# Designing a minibinder against an iron-only hydrogenase system regulator

The target was an iron-only hydrogenase system regulator from Clostridia, possibly a single domain of it. The site lay mostly on its β-strands, with some neighbouring helix and loop residues.

Target sequence: MNIYVMGISVEKRSEFGPKVQEILTRHGDRIIARFGIHDAENGSGLITLNVRGEEKFMEELAEELSAIPTVTVKYMSLK

The starting design was a minibinder of 79 residues: SNLSEDELLEIMQEMVDAVVNPGDSETDILMEQMAALVEALTYEELKEFYDALAELLRERGFKATVEQKAGSPSQDVDQ

Predicted starting complex, target first:
Amino acid sequence: MNIYVMGISVEKRSEFGPKVQEILTRHGDRIIARFGIHDAENGSGLITLNVRGEEKFMEELAEELSAIPTVTVKYMSLK
Amino acid sequence: SNLSEDELLEIMQEMVDAVVNPGDSETDILMEQMAALVEALTYEELKEFYDALAELLRERGFKATVEQKAGSPSQDVDQ
Repeated sequence: MNIYVMGISVEKRSEFGPKVQEILTRHGDRIIARFGIHDAENGSGLITLNVRGEEKFMEELAEELSAIPTVTVKYMSLK
Repeated sequence: SNLSEDELLEIMQEMVDAVVNPGDSETDILMEQMAALVEALTYEELKEFYDALAELLRERGFKATVEQKAGSPSQDVDQ
């Protein structure tokens, strides 16, 4: 198991944020830390995660999140 | 714990600046800084950093949230 940093940007937070939260809740056992920032003036949100997992899991998580309109996901492994 | 307190404050200010004055590279800047922090800090030091960052953003009128599985027993960091 490795540690990853994942960044999630949501441009229409009120519309698509709840789906992002649902996905993250389903994988909550792997999420070590979650930091959310809401920019109410632009209707956007940014979520940064520390995730414990494997590359295949990270690829699948990123694919699932990126399927949501206006959501951009990036991640990087640390080891 | 390879970063000095001054270096951590500089990183924190760069992250605050990226959020307050967002550009096309906001997500990339935050991801690069988060990766550097995860590589340099223990789990407990990361928590302290994220708590301080959230406080600074709240002082500037942003809504910031921190959720963490603090004290995970999977590593020695939690004694």

All structures and binding outcomes here were predicted computationally, and none was measured in an assay. Each step changed the binder and was compared with the parent sequence, the best design up to that point.

## The second helix and its neighbours

The first step, A35N/K69L, was expected to reduce affinity. It put a polar amide in the binder's second helix and removed a positive charge from a loop. Neither the starting design nor the variant settled into a reliable binding mode, so no contacts could explain the difference.

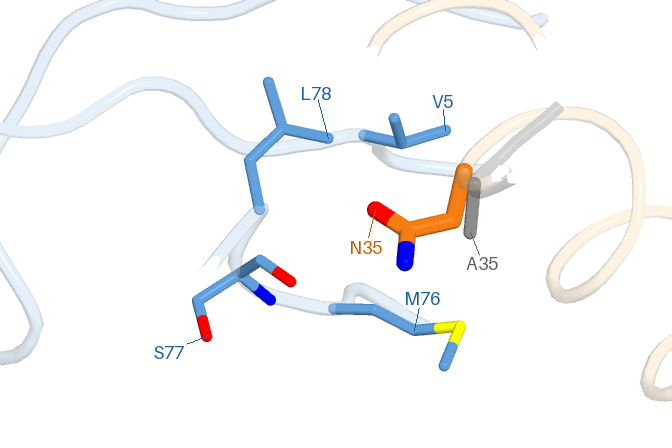
A35N near target Val5, Met76, Ser77 and Leu78, with the old side chain in gray, the new one in orange and target residues in blue. These views use one predicted model apiece and draw its polar contacts as dashes; some don't hold up in repeat predictions, and the text doesn't count them.

E26R/E32R was expected to enhance affinity greatly, and it became the parent sequence. Two acidic residues in the second helix turned basic, and a well-defined complex appeared where there had been none. Arg26 lay against target Leu46, while Arg32 only grazed target Met76. The charge reversal may have suited a site that includes acidic residues, but neither arginine could be credited alone.

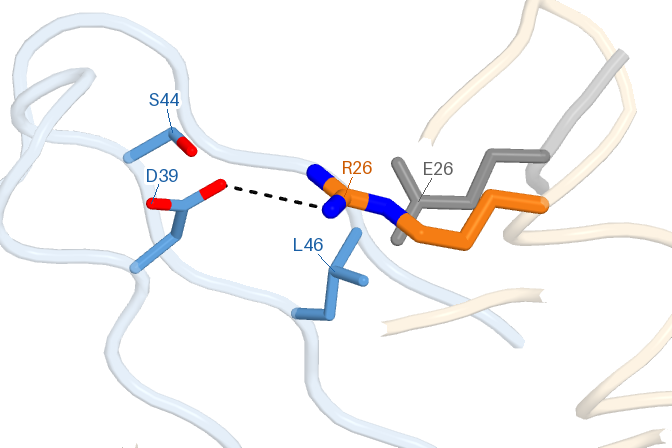
E26R with target Asp39, Ser44 and Leu46.

With M34L, predicted affinity fell sharply. Met34, in the same helix, had nestled among target Val5, Thr48, Leu49 and Asn50, and with leucine the binder had no reliable placement. Both side chains are hydrophobic, so shape was the likely issue: methionine is long and flexible, whereas leucine is shorter and branched.

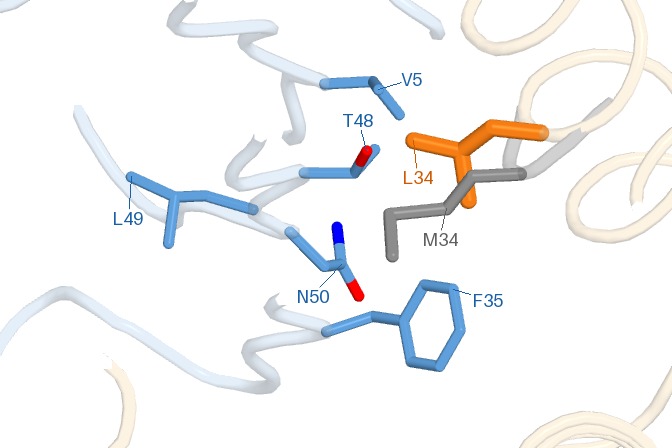
M34L laid onto the parent's pose, with target Val5, Phe35, Thr48, Leu49 and Asn50.

D28S/E67L was expected to reduce affinity severely. Binder Asp28 had formed a salt bridge with target Lys74, and Glu67, in the binder's strand, had made a backbone hydrogen bond with target Arg34. The variant had no well-defined complex. Serine cannot form a salt bridge, which offered one explanation, though the strand change could also have contributed.

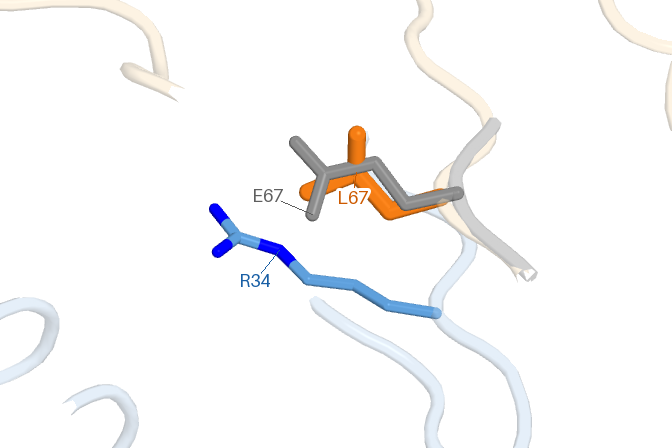
E67L beside target Arg34.

The next step, D28E, was also expected to bring a large reduction in affinity. Glutamate kept the negative charge, yet it lost the salt bridge and only brushed target Lys74. Binder Thr27 gained contact with target Leu46, while binder Lys69 lost its hydrogen bond to the backbone of target Asp29. Charge alone was apparently insufficient, and the extra methylene probably misplaced the carboxylate.

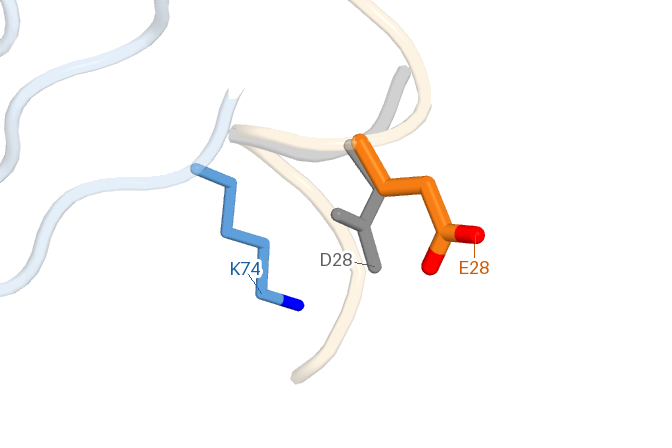
D28E beside target Lys74.

## Where helix and strand meet the target's sheet

A35F/A64V was expected to reduce affinity substantially. In the binder's helix, Ala35 had rested on target Met76, and phenylalanine extended this to Ser77 and Leu78. In the binder's strand, Ala64 had skimmed target Phe35, Gly36 and Ile37, and valine sat more firmly on Phe35. However, binder Met34 lost target Leu49 and Asn50, and the hydrogen bond from Lys69 to target Asp29 disappeared. The added bulk may have shifted the binder off its existing contacts.

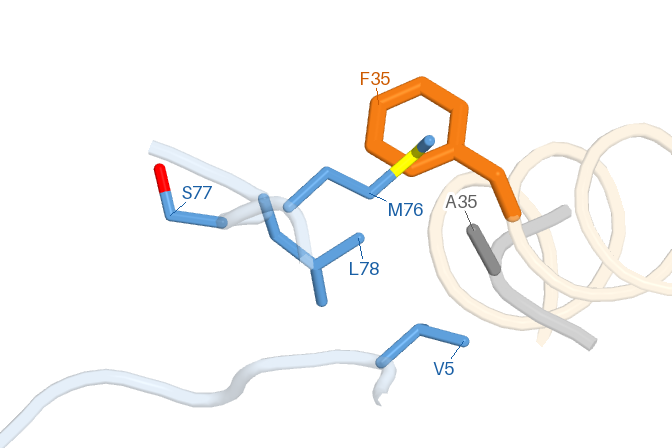
A35F with target Val5, Met76, Ser77 and Leu78.

For L30Y/T65Y, the prediction was a steep reduction in affinity. Binder Leu30 had lightly touched target Ile37, Leu46 and Thr48, and tyrosine pressed against all of these and Phe35. Binder Tyr65 kept threonine's backbone hydrogen bond with target Gly36 and added packing on Arg34 and Gly36. Binder Thr27 reached target Leu46, but Met34 and Lys69 suffered the same losses as in the previous step. Again, larger side chains seemed to gain local contact at the expense of the overall fit.

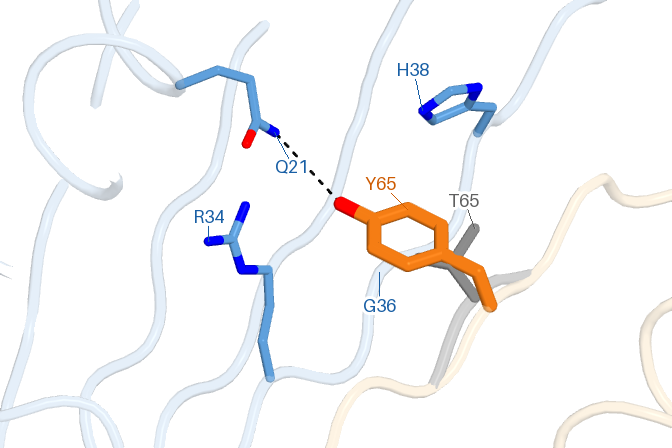
T65Y with target Gln21, Arg34, Gly36 and His38.

E39K/A64R was expected to reduce affinity heavily. Binder Glu39, in the second helix, had made only marginal contact with target Leu78, and the variant could not be placed reliably. A long, charged arginine was plausibly a poor replacement for Ala64 beside target Phe35 and Ile37, although its effect could not be separated from the charge reversal.

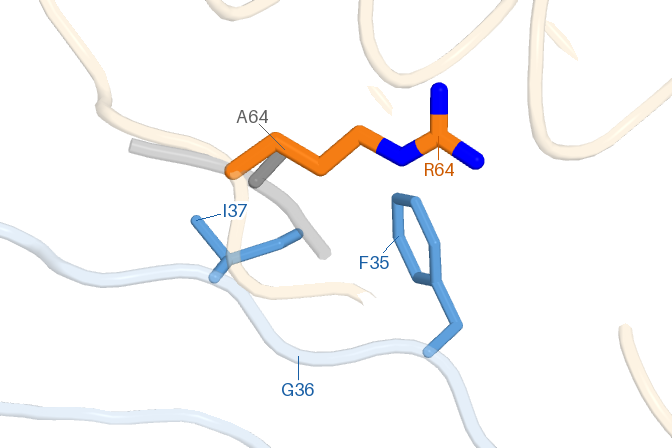
A64R with target Phe35, Gly36 and Ile37.

## The strand and its flanking contacts

R32K/K69P was expected to reduce affinity by a wide margin. Binder Arg32 had only grazed target Met76. Lys69, just beyond the binder's strand, had hydrogen-bonded to the backbones of target Gly28 and Asp29, lain against Asp29, Ile31 and Ile32, and paired backbone to backbone with Ile32. No dependable binding mode remained. Proline has no amide hydrogen and restricts the chain, so it may have disrupted that pairing, though R32K was not tested separately.

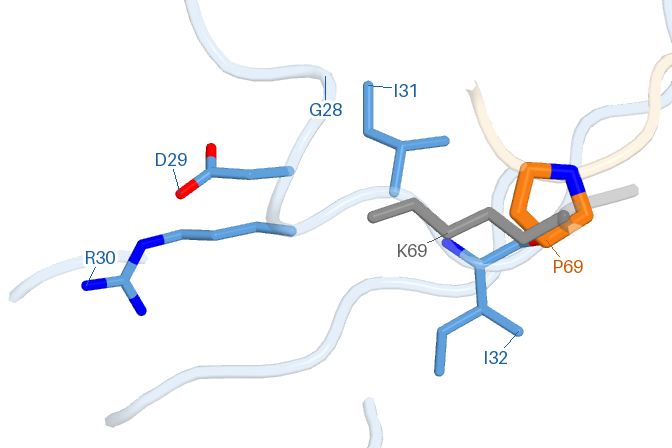
K69P beside the target stretch from Gly28 to Ile32.

A large reduction in affinity was expected for A54I/K69E. Ile54, in the binder's third helix, made fuller contact with target Phe35 than alanine had, and binder Ala64 also closed on that ring. Meanwhile binder Leu57, Phe62 and Lys63 lost target Phe35, Ile37 and His38, respectively. Glu69 kept the backbone pairing and packing with target Ile32 but none of lysine's other contacts. Crowding at Phe35 or repulsion from target Asp29 could have been responsible.

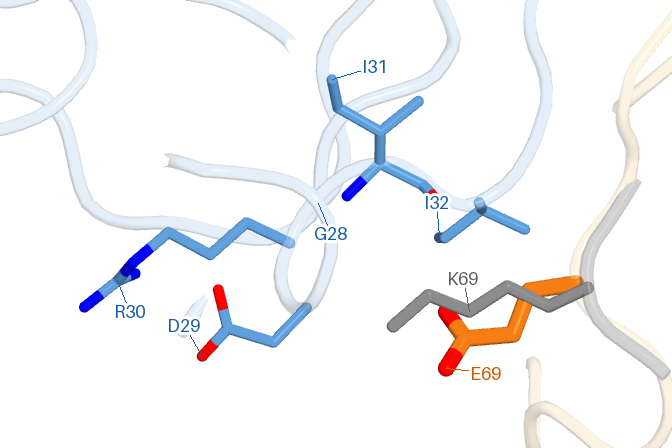
K69E beside the target stretch from Gly28 to Ile32.

V20K/Q68F was expected to enhance affinity, and both changes were carried into the new parent sequence. Val20, in the binder's first helix, had no consistent partner, whereas lysine formed a salt bridge with target Asp39. In the strand, Phe68 lay on target Ala33 as glutamine had, now offering a nonpolar ring. Binder Met15 reached target Phe35, and Val19 met target Asp39 and hydrogen-bonded through its backbone to Ser44. These gains apparently outweighed binder Arg26 leaving target Leu46 and Met34 leaving target Val5 and Thr48, though either change might have driven the benefit.

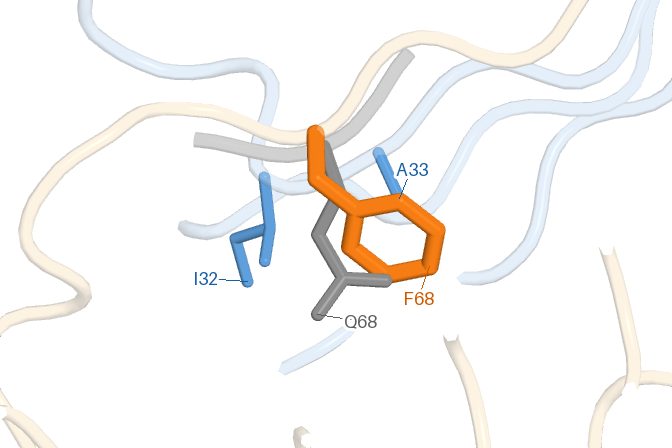
Q68F with target Ile32 and Ala33.

## The third helix and the loops

Y43F/L46F was expected to reduce affinity. In the binder's third helix, Tyr43 and Leu46 had only skimmed target Ile32 and Asn50, respectively, and the phenylalanines sat more closely on them. Binder Met15 gained target Ile37, but Glu39 lost target Leu78, and Tyr50 switched its hydrogen bond from target Asn50 to Thr48. This mixed exchange did not clearly explain the decline.

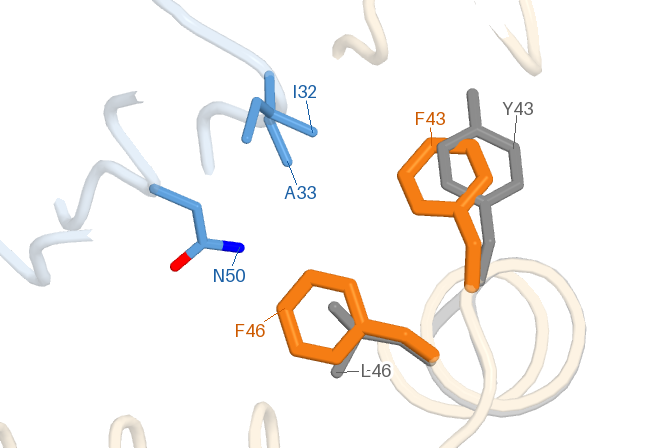
Y43F/L46F with target Ile32, Ala33 and Asn50.

K69A/V77L was expected to leave affinity essentially unchanged, and the parent sequence was kept. Binder Ala69 gave up lysine's contacts with target Asp29 but retained the backbone pairing and packing with Ile32. Neither valine nor leucine at binder position 77 engaged the target consistently. The lysine side chain therefore seemed dispensable in this parent, and its earlier lost hydrogen bonds may have been symptoms of a shifted fit.

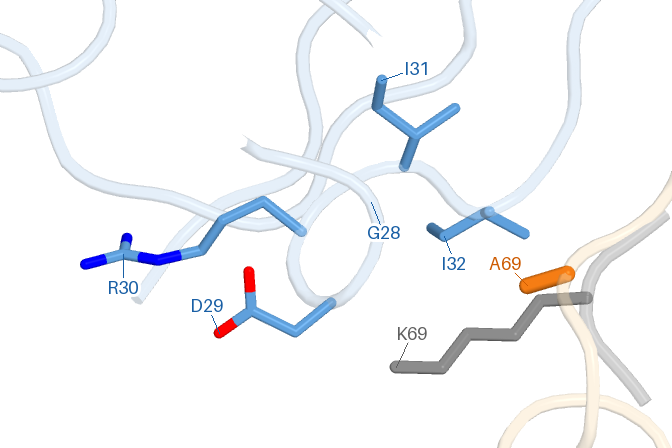
K69A beside the target stretch from Gly28 to Ile32.

On its own, P22Y was expected to enhance affinity, and it joined the parent sequence. Pro22, in the loop between the binder's first and second helices, had simply rested on target Glu11. Tyrosine kept that contact, added a hydrogen bond to Glu11 and reached target Asn42. Binder Arg26 now formed a salt bridge with target Asp39, hydrogen-bonded to Ser44 and returned to Leu46. Binder Met15 left target Phe35, and Val19 left Asp39 and Ser44. The benefit probably came from both the tyrosine's own contacts and this rearrangement.

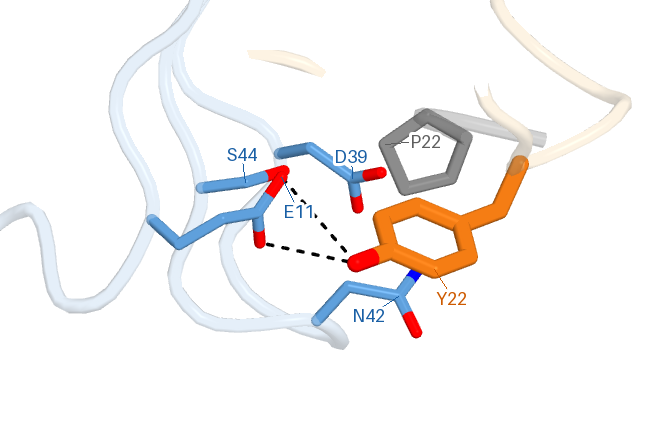
P22Y, with the old binder laid onto the new pose, and target Glu11, Asp39, Asn42 and Ser44.

## The pocket around target Gly7

M31L was expected to reduce affinity sharply. Met31, in the binder's second helix, had fitted among target Val5, Met6, Gly7, Lys74, Tyr75 and Met76. Leucine kept all of these except Gly7. Binder Met34 also lost target Asn50, and Tyr43 lost a hydrogen bond it made in this parent to the backbone of target Ile32. New contacts from binder Glu39 to target Leu78 and Ala54 to target Phe35 did not compensate. Methionine probably reached into space left by the glycine that branched leucine could not fill.

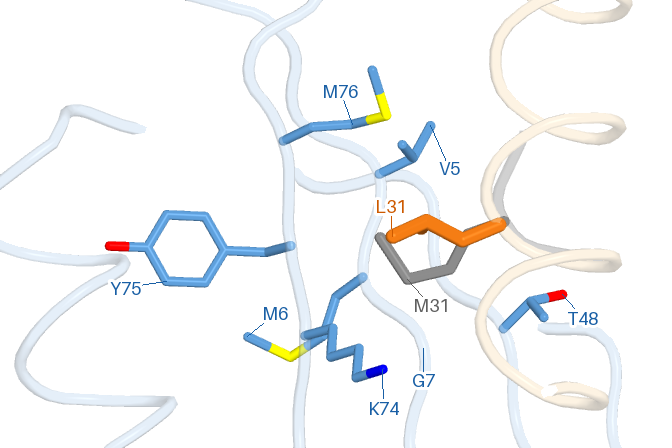
M31L among target Val5, Met6, Gly7, Thr48, Lys74, Tyr75 and Met76.

M31L/Y43F was likewise expected to reduce affinity greatly. Leu31 again missed target Gly7, and Phe43 stayed against target Ile32 but had no hydroxyl to bond with its backbone. Binder Tyr50 gained a hydrogen bond to target Asn50, and Ala54 met target Phe35. However, binder Met34 lost target Leu49 and Asn50, and Glu67 lost its packing on target Arg34. Since M31L alone had been so costly, the share of Y43F remained uncertain.

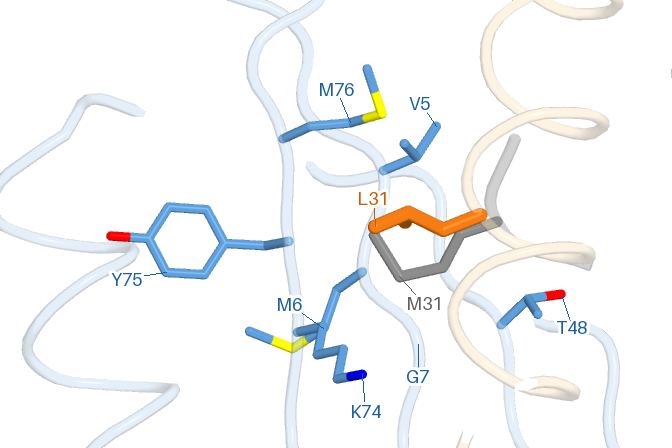
M31L in the double variant, among target Val5, Met6, Gly7, Thr48, Lys74, Tyr75 and Met76.

## What the target wants from a binder

The best design carried V20K/P22Y/E26R/E32R/Q68F. It had a well-defined modelled interface and was expected to bind far more strongly than the starting design.

Its sequence was: SNLSEDELLEIMQEMVDAVKNYGDSRTDILMRQMAALVEALTYEELKEFYDALAELLRERGFKATVEFKAGSPSQDVDQ

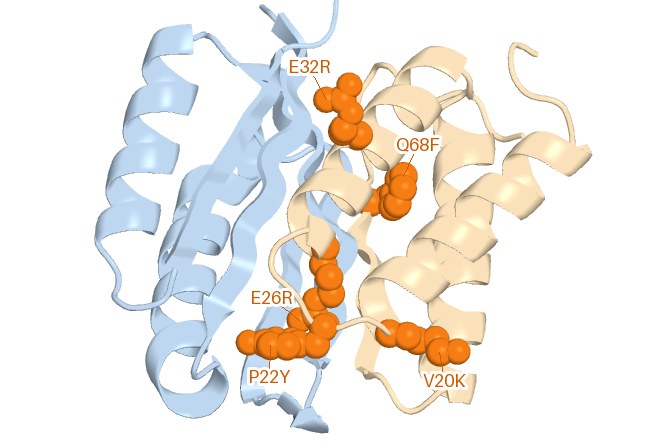
The whole final complex, with the target in pale blue, the binder in pale orange and side chains that differ from the start as orange spheres.

The predictions favored a helix laid on the target's sheet, with flexible methionines at binder positions 31 and 34, the former reaching target Gly7 and the latter lying against target Val5 and Thr48 to Asn50. They also favored a short acidic side chain at position 28, facing target Lys74. Single changes supported each of these preferences, as they did tyrosine at position 22 beside target Glu11. Binder Arg26 supplied the positive partner for target Asp39, while Lys20 no longer made steady contact.

Alongside the helix, the favored design paired the backbones of binder residues 63, 65, 67 and 69 with target His38, Gly36, Arg34 and Ile32. Binder Tyr50, Leu53, Leu57 and Val66 gave target Phe35 a hydrophobic cover, Phe68 lay on target Ala33, and Tyr43 hydrogen-bonded to the backbone of target Ile32.

The predictions disfavored leucine in place of either methionine and glutamate in place of Asp28. Less certainly, because the changes came in pairs, they argued against proline or glutamate at binder position 69 and extra bulk at positions 30, 35, 46, 54, 64 and 65. Overall, they favored keeping the helix's close fit and adding polar contacts at the edge of the site.